# Editing a minibinder against a Chitinophaga DinB-like protein

The target is a DinB-like domain-containing protein from Chitinophaga.

Target sequence: MKKAIIHEQLILQFDAFADYIQNLSVHRFTVSPEGKWSAGQQLDHLIKSTKPVNSALALPRMLLRFWGAPKRPTMTYDEIVTEYQQVLSAGGHATKMYMPAIVEGYQREALLKQFIQQKDRLLQLLRQWHEDDLDKYLLPHPLMGKITIREVMYFTIYHTQHHLQSLKQRDQLNQSWSDQLERIFQ

Starting minibinder, 70 residues in three helices: MTLPELLKLALDEVERLYDSGELTEETFQRVRARTFAEFAEMIARGESIPGRDTQIAENFFDVLAWGYLN

Predicted complex (target, then binder):
Amino acid sequence: MKKAIIHEQLILQFDAFADYIQNLSVHRFTVSPEGKWSAGQQLDHLIKSTKPVNSALALPRMLLRFWGAPKRPTMTYDEIVTEYQQVLSAGGHATKMYMPAIVEGYQREALLKQFIQQKDRLLQLLRQWHEDDLDKYLLPHPLMGKITIREVMYFTIYHTQHHLQSLKQRDQLNQSWSDQLERIFQ
Amino acid sequence: MTLPELLKLALDEVERLYDSGELTEETFQRVRARTFAEFAEMIARGESIPGRDTQIAENFFDVLAWGYLN
């Protein structure tokens, strides 16, 4: 996937997640069903997960040599998706630093602003990177290990999409219960 | 910021994490030794940090935190 397509996919996924969060009721934003993260907590998690990506892209390339040079060809987008799904199936989870805080309803506007600011910064930094340099540097991803900048971009795209799909599935189930209750109480 | 300045800040940050109990002694010794060796190599090659970005240390620490368990 070339840098221009990565740029388009980042916009698509970040805007889709932000739009979904913005249109939730306060209840659906704050509820934590069955010990799972609320929508607000998923937003906070994505903010915390994106911050080090921006930090890495902002570093001078010479400092990125700290993590070494790639020894294999860059994986495709689909290979990154498969690898992430395997890590999750093996019990992979967020480390303490990337666990979300409890999120209150009044925090939505500020968190959405932070999320969009991170998107805008990510796109600005990525624009400054040469296409070939995306395959020349490793970053120490907490779940995926040492992967290239391009691979981190693929992970960021899919990770955002994955969390949005999880929210949509849970809200579709909750909507079905609301429809049943509405029929009963009419 | 110079490379010797960033090295000092990075070693101080690694020591802070060890003193707070966030690193094992094995991880601390490994990360400290590697940090010194990598910066020494960059300095020996005559490299320098371009520009005057005030967030270089904070950004470097964010990426280091990603890799503490590697």
């Amino acid at each position: 996937m070339k840098k221009a397509i990565i740029h388009e996919q980042l916009i698509l996924q970040f805007d889709a997640f932000a739009d979904y969060i913005q249109n939730l009721s306060v209840h659906r934003f704050t509820v934590s069903p069955e010990g799972k993260w609320s929508a607000g907590q998923q937003l906070d998690h994505l903010i915390k997960s994106t911050k080090p990506v921006n930090s890495a892209l902002a570093l001078p390339r010479m400092l990125l040599r700290f993590w070494g040079a790639p020894k294999r060809p860059t994986m495709t987008y689909d290979e990154i998706v498969t690898e992430y799904q395997q890590v999750l199936s093996a019990g992979g989870h967020a480390t303490k630093m990337y666990m979300p805080a409890i999120v209150e309803g009044y925090q939505r506007e500020a968190l959405l602003k932070q999320f969009i600011q991170q998107k805008d910064r990510l796109l600005q930094l990525l624009r400054q990177w040469h296409e070939d340099d995306l395959d020349k540097y490793l970053l120490p991803h907490p779940l995926m290990g040492k992967i290239t900048i391009r691979e981190v971009m693929y992970f960021t795209i899919y990770h955002t999409q994955h969390h949005l799909q999880s929210l949509k599935q849970r809200d579709q189930l909750n909507q079905s219960w609301s429809d049943q209750l509405e029929r009963i109480f009419q | 910021m110079t490379l010797p300045e960033l090295l000092k800040l990075a070693l101080d940050e690694v020591e802070r994490l060890y003193d707070s109990g966030e690193l094992t002694e094995e991880t601390f010794q490994r990360v400290r030794a590697r940090t010194f060796a990598e910066f020494a190599e960059m300095i020996a090659r005559g490299e320098s940090i371009p520009g005057r970005d005030t967030q270089i240390a904070e950004n470097f620490f964010d990426v280091l935190a990603w890799g503490y368990l590697n």

The target's site is largely hydrophobic. Leu59, Pro60, Met62, Leu63, Phe66 and Trp67 form one patch, while Pro52, Val53, Tyr98 and Leu139 through Pro142 form another. Ser55 offers a hydrogen-bonding partner.

Every structure and binding outcome here is computed, not measured. Each trial edits the incumbent, the best binder design so far.

## Trial 1

Does Phe60Met make this a weaker binder?

Result: Yes, predicted binding is far weaker. In helix 3, the binder's Phe60 lies against target Leu59, Phe66 and Trp67. Methionine yields no reliable pose, suggesting that a flexible chain cannot replace the ring among these aromatic neighbours.

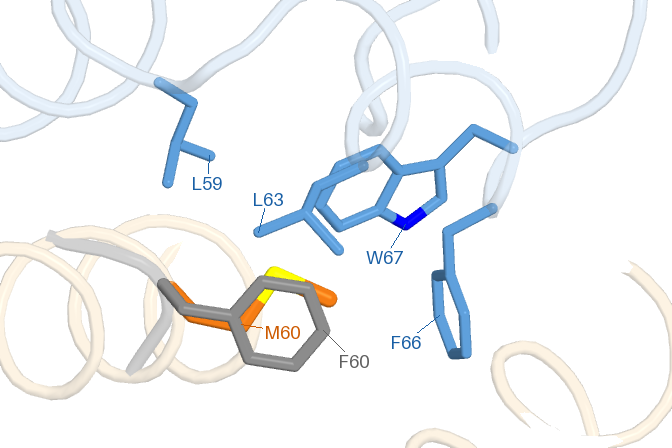
Phe60Met, old side chain gray and new orange, with target Leu59, Leu63, Phe66 and Trp67 in blue. These views use one predicted model apiece and draw its polar contacts as dashes; only those that persist from model to model count as bonds in the text.

## Trial 2

Where do Arg45Leu, Ser48Asn and Asp62Gln together belong: stronger binder, weaker binder, or no change?

Result: Weaker binder, by prediction. The binder's Gln62 still touches target Ser55 but loses aspartate's hydrogen bond to it and the salt bridge to target Lys51. That probably outweighs removing the binder's Arg45 from beside the like-charged target Arg65. Binder position 48 stays peripheral.

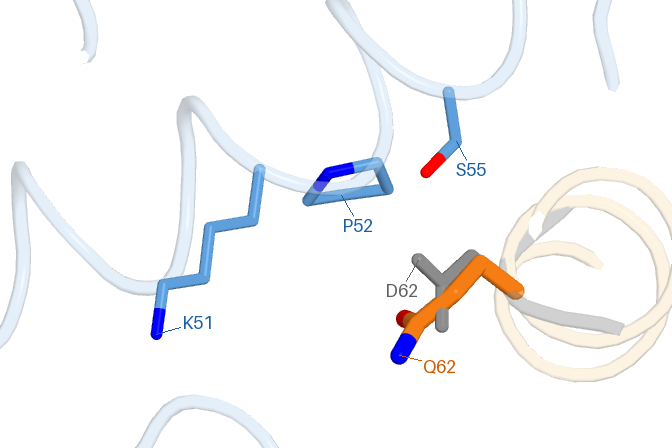
Asp62Gln with target Lys51, Pro52 and Ser55.

## Trial 3

Would a variant with Thr35Asn, Glu47Arg and Phe60Tyr bind better or worse than the incumbent?

Result: Far worse in the model, which cannot place it reliably. The binder's Thr35 and Phe60 both meet target Phe66, and its Glu47 pairs with target Arg65. Charge reversal or added polarity against the hydrophobic patch could be responsible.

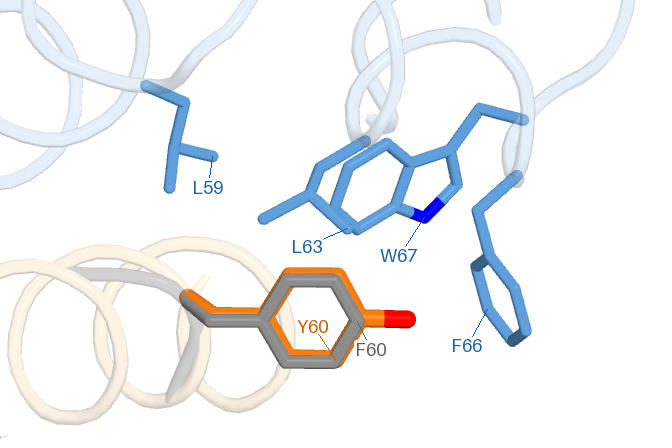
Phe60Tyr with target Leu59, Leu63, Phe66 and Trp67.

## Trial 4

Would you expect Gly67Ser to destabilise the complex?

Result: No, predicted stability stays about the same. Serine rests against target Pro140, which glycine only grazes, but the contact brings no clear benefit and the edit is not kept.

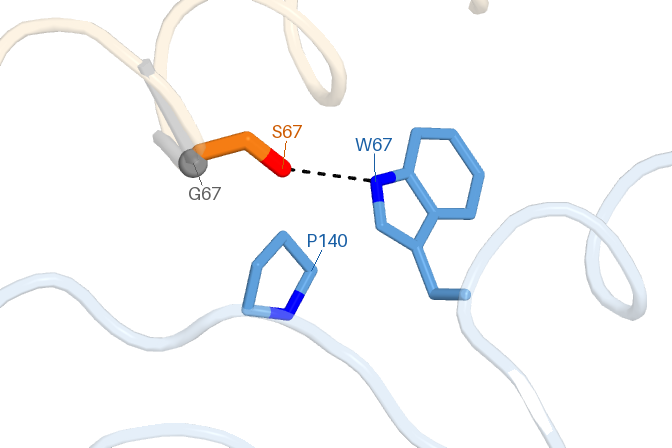
Gly67Ser with target Trp67 and Pro140.

## Trial 5

Do Ser48Met, Leu64Arg and Asn70Phe weaken binding?

Result: Yes, predicted binding is much weaker, with no dependable pose. The binder's Leu64 sits against target Phe66, whereas its loop residues Ser48 and Asn70 hardly reach the target. A charge at the hydrophobic contact is the likeliest cause, though it is not tested alone.

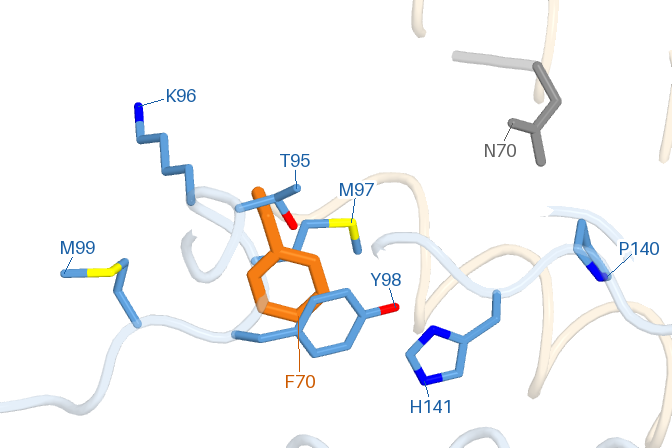
Asn70Phe, laid onto the incumbent's pose, with target Thr95, Met97, Pro140 and His141.

## Trial 6

Which describes Glu38Lys: stronger binder, weaker binder, or no change?

Result: Stronger binder, as computed, and the new incumbent. Both side chains lean from helix 2 onto target Phe66, and the binder's Arg34 loses its hydrogen bond to that residue's backbone. These contacts do not explain the gain.

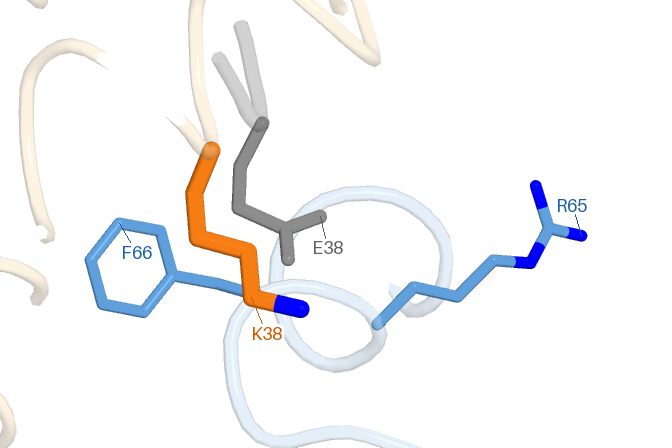
Glu38Lys with target Arg65 and Phe66.

## Trial 7

Would a variant with Glu25Pro, Ile49Ala and Gly67Ala bind the target better or worse than the incumbent?

Result: Far worse by prediction, leaving the pose uncertain. The binder's Glu25 has no consistent target contact, and its Ile49 and Gly67 only skim the site. Proline might disturb helix 2, or trimming isoleucine might loosen the following loop.

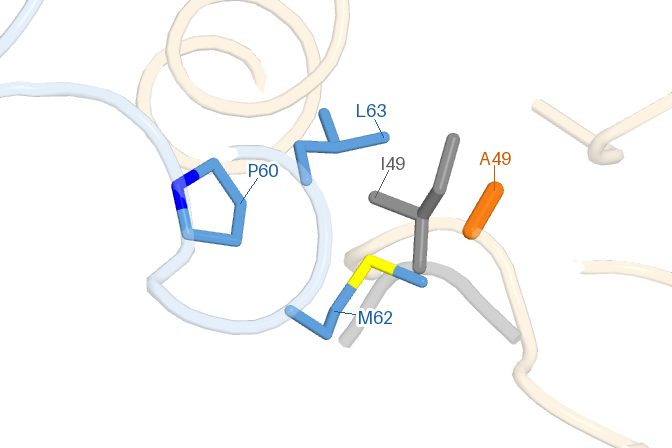
Ile49Ala, laid onto the incumbent's pose, with target Pro60, Met62 and Leu63.

## Trial 8

Would you expect Leu3Trp, Thr35Met and Ile56Trp to destabilise the complex?

Result: Yes, the modelled complex is greatly destabilised. Binder position 3 trades target Met62 for Leu63 and Phe66, position 35 leaves target Phe66, and position 56 stays on target Pro60. Other contacts form with target Phe66, but the binder's Leu6, Leu69 and Asn70 lose interactions. The bulkier side chains may spoil the overall fit.

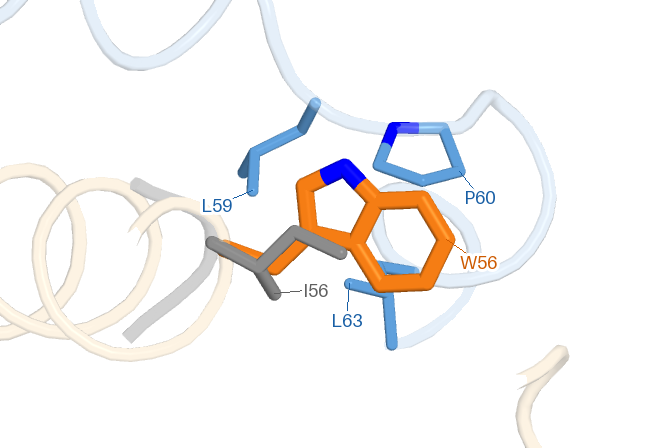
Ile56Trp with target Leu59, Pro60 and Leu63.

## Trial 9

Does Trp66Met make this a weaker binder?

Result: No, predicted binding is about unchanged, and the incumbent stays. From helix 3, tryptophan spans the target patch around Pro52, Tyr98 and Pro140. Methionine reaches only those two prolines, so a smaller hydrophobic contact apparently suffices.

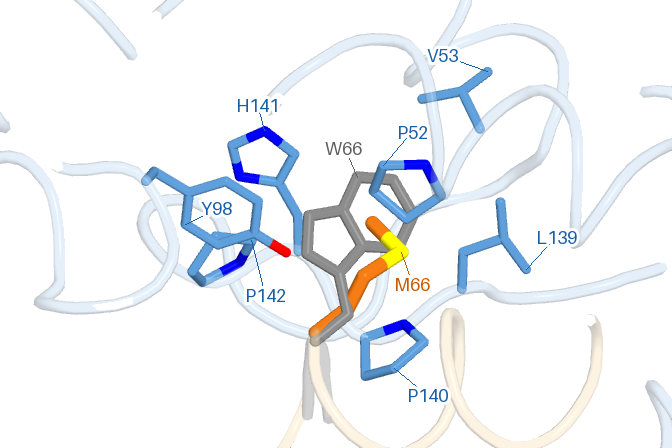
Trp66Met with target Pro52, Val53, Tyr98 and Leu139 through Pro142.

## Trial 10

Where do Thr27Ser, Ser48Val and Gly67Ala together belong: stronger binder, weaker binder, or no change?

Result: Stronger binder in the prediction, and all three are carried forward. The binder's Ala67 settles against target Pro140, while its Ser27 and Val48 make no lasting target contact.

The pose also shifts. In helix 1, binder Pro4 now meets target Leu63, and binder Lys8 and Leu11 meet target Phe66, while contacts from the binder's Leu3, Leu6 and Thr35 disappear. This repacking may underlie the gain, but no single edit can be credited.

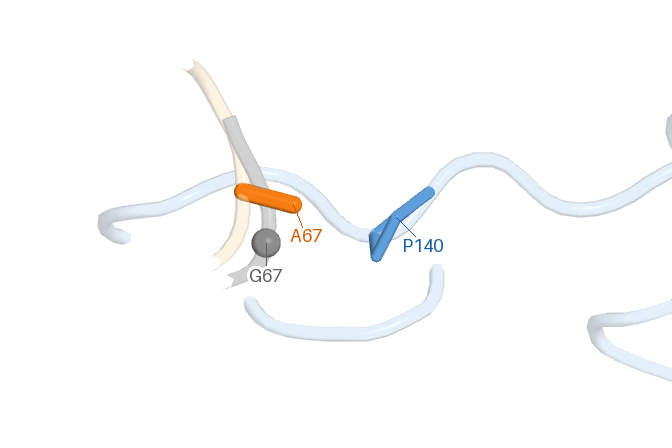
Gly67Ala with target Pro140.

## Trial 11

Would a variant with Phe60Tyr, Trp66Ile and Tyr68Trp bind better or worse than the incumbent?

Result: Far worse, as modelled, with no trustworthy placement. The edits alter the binder's main contacts with both hydrophobic patches and replace its Tyr68, which hydrogen-bonds to target Trp67. Any of them could contribute.

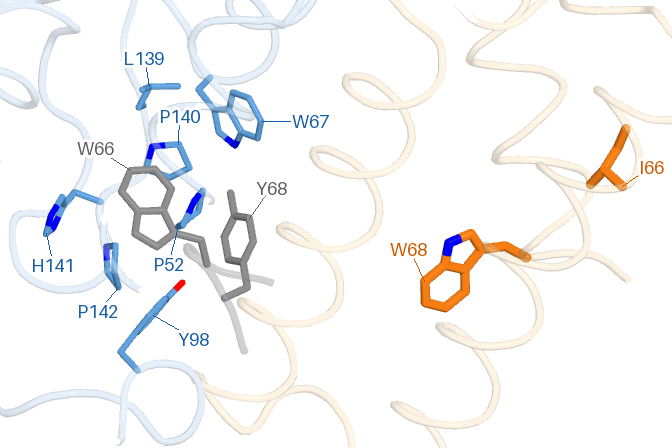
Trp66Ile and Tyr68Trp, laid onto the incumbent's pose, with target Pro52, Trp67, Tyr98 and Pro140.

## Trial 12

Would you expect Pro4Leu, Phe60Tyr and Asp62Gly to destabilise the complex?

Result: Yes, the modelled complex is severely destabilised, and its pose is unreliable. The binder's Pro4 normally touches target Leu63, and its Asp62 hydrogen-bonds to target Ser55. Glycine removes that polar side chain and may loosen helix 3. Phe60Tyr again accompanies a large loss, perhaps by burying a hydroxyl, though it is not isolated.

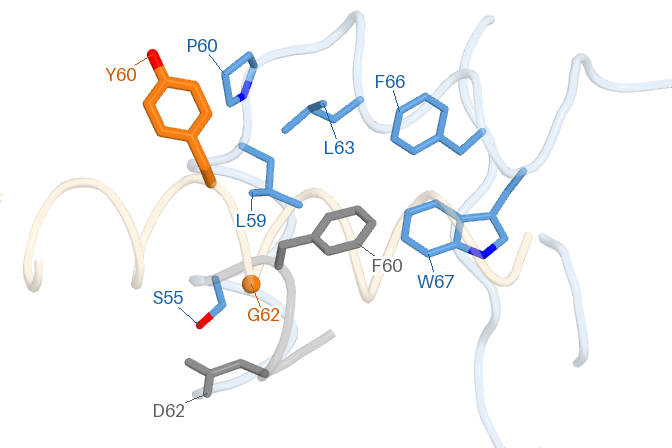
Phe60Tyr and Asp62Gly, laid onto the incumbent's pose, with target Ser55, Leu59, Phe66 and Trp67.

## Trial 13

Do Leu11Asn, Asn59Tyr and Ala67Leu weaken binding?

Result: Yes, computed binding is far weaker. The binder's Tyr59 additionally reaches target Ala58, but most changes surround target Trp67. There, binder Asn11 replaces hydrophobic packing with a hydrogen bond, Leu67 moves in, and Tyr68 loses its hydrogen bond. The new contacts seem a poor substitute for the old.

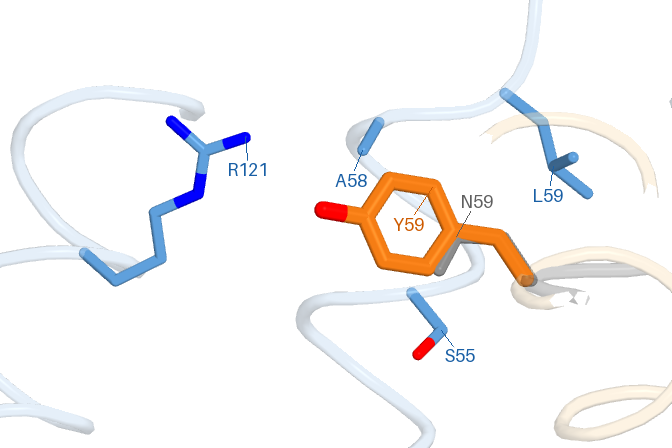
Asn59Tyr with target Ser55, Ala58, Leu59 and Arg121.

## Trial 14

Which describes Val63Ser, Leu64Phe and Trp66Asn together: stronger binder, weaker binder, or no change?

Result: A much weaker binder by prediction, without a convincing pose. The binder's Val63 and Leu64 both contact target Trp67, and its Trp66 covers the patch around target Tyr98. Making two of these positions polar probably undermines helix 3's hydrophobic face, and phenylalanine may add crowding.

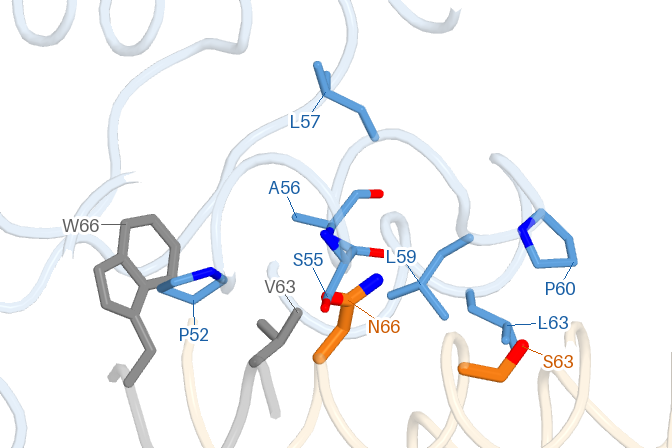
Trp66Asn and Val63Ser, laid onto the incumbent's pose, with target Pro52, Ser55, Ala56 and Leu59.

## Trial 15

Would the Trp66Ser variant bind better or worse than the incumbent?

Result: Far worse in the model, which finds no dependable placement. Small, polar serine presumably cannot cover target Pro52, Val53 and Tyr98 as tryptophan does. Since the previous incumbent tolerates methionine here, the need appears to be hydrophobic bulk, with or without a ring.

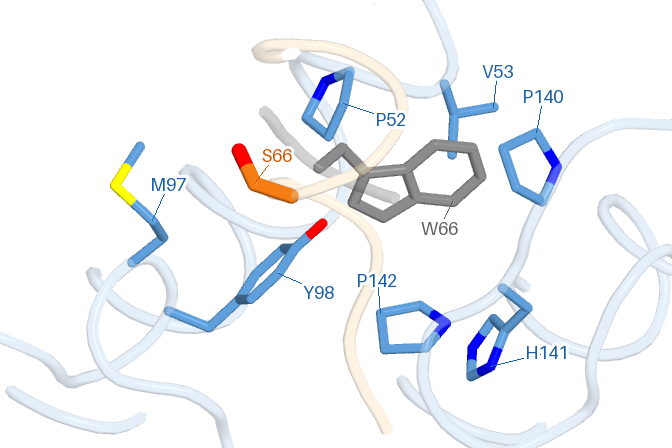
Trp66Ser with target Pro52, Val53, Tyr98 and Pro140 through Pro142.

## Trial 16

Would you expect Glu25Pro, Ile43Leu and Val48Ser to destabilise the complex?

Result: Yes, predicted stability falls sharply and the pose becomes doubtful. None of the replaced residues steadily touches the target, so contacts offer no explanation. Glu25Pro, shared with trial 7, may act through the binder's fold.

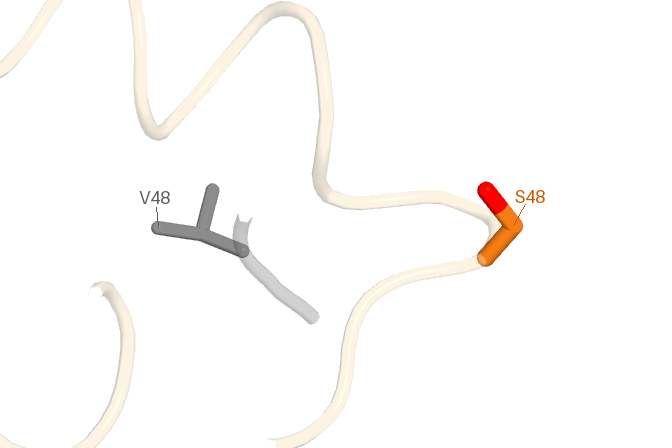
Val48Ser, laid onto the incumbent's pose, with no target residue close enough to draw.

## Trial 17

Do Leu7Gly, Lys8Met and Asn59Arg weaken binding?

Result: Yes, modelled binding is far weaker. The binder's Arg59 gains target Ala58 but brings positive charge near target Arg121. Binder Met8 stays on target Phe66, while binder Pro4 leaves target Leu63. Charge repulsion and a glycine loosening helix 1 are both plausible causes.

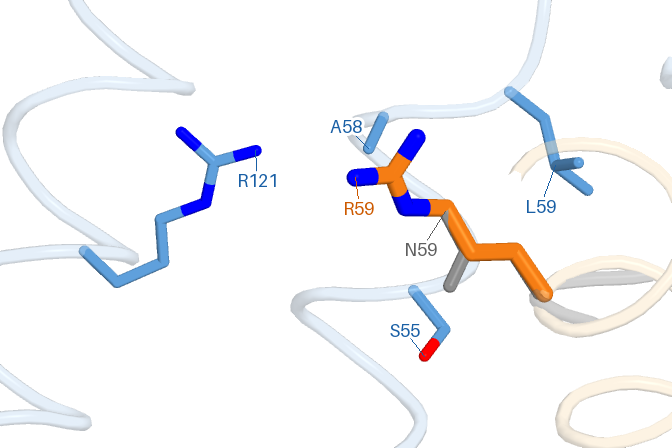
Asn59Arg with target Ser55, Ala58, Leu59 and Arg121.

## What does this target want?

The best design comes from trial 10 and carries Thr27Ser, Glu38Lys, Ser48Val and Gly67Ala. It is predicted to bind far better than the start, with a confidently modelled interface.

Final sequence: MTLPELLKLALDEVERLYDSGELTEESFQRVRARTFAKFAEMIARGEVIPGRDTQIAENFFDVLAWAYLN

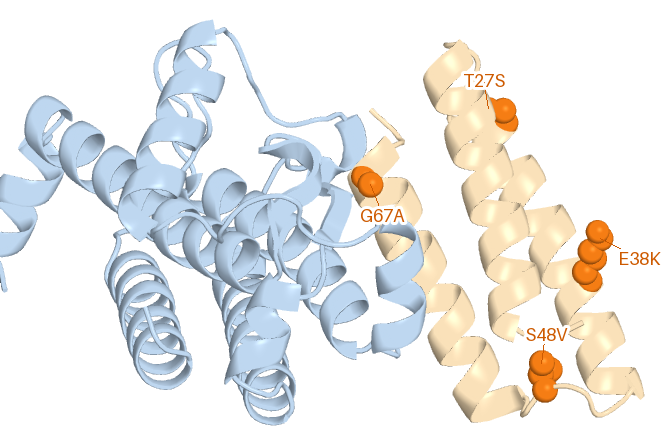
The final complex, target pale blue and binder pale orange, with side chains that differ from the start as orange spheres.

The predictions favor a hydrophobic face on binder helix 3. Position 60 prefers phenylalanine against target Leu59, Leu63, Phe66 and Trp67, and position 66 needs a sizeable nonpolar side chain, such as tryptophan or methionine, beside target Pro52. The binder's Val63, Leu64 and Ala67 complete this face, supported by Pro4, Lys8 and Leu11 in helix 1. Its Asp62 and Tyr68 hydrogen-bond to target Ser55 and Trp67 respectively, and lysine is favored over glutamate at binder position 38.

The predictions disfavor methionine at binder position 60 and serine at 66. Less certainly, because those edits come in groups, they argue against polar or oversized replacements on the hydrophobic face, positive charge near target Arg121, and new prolines or glycines within the helices.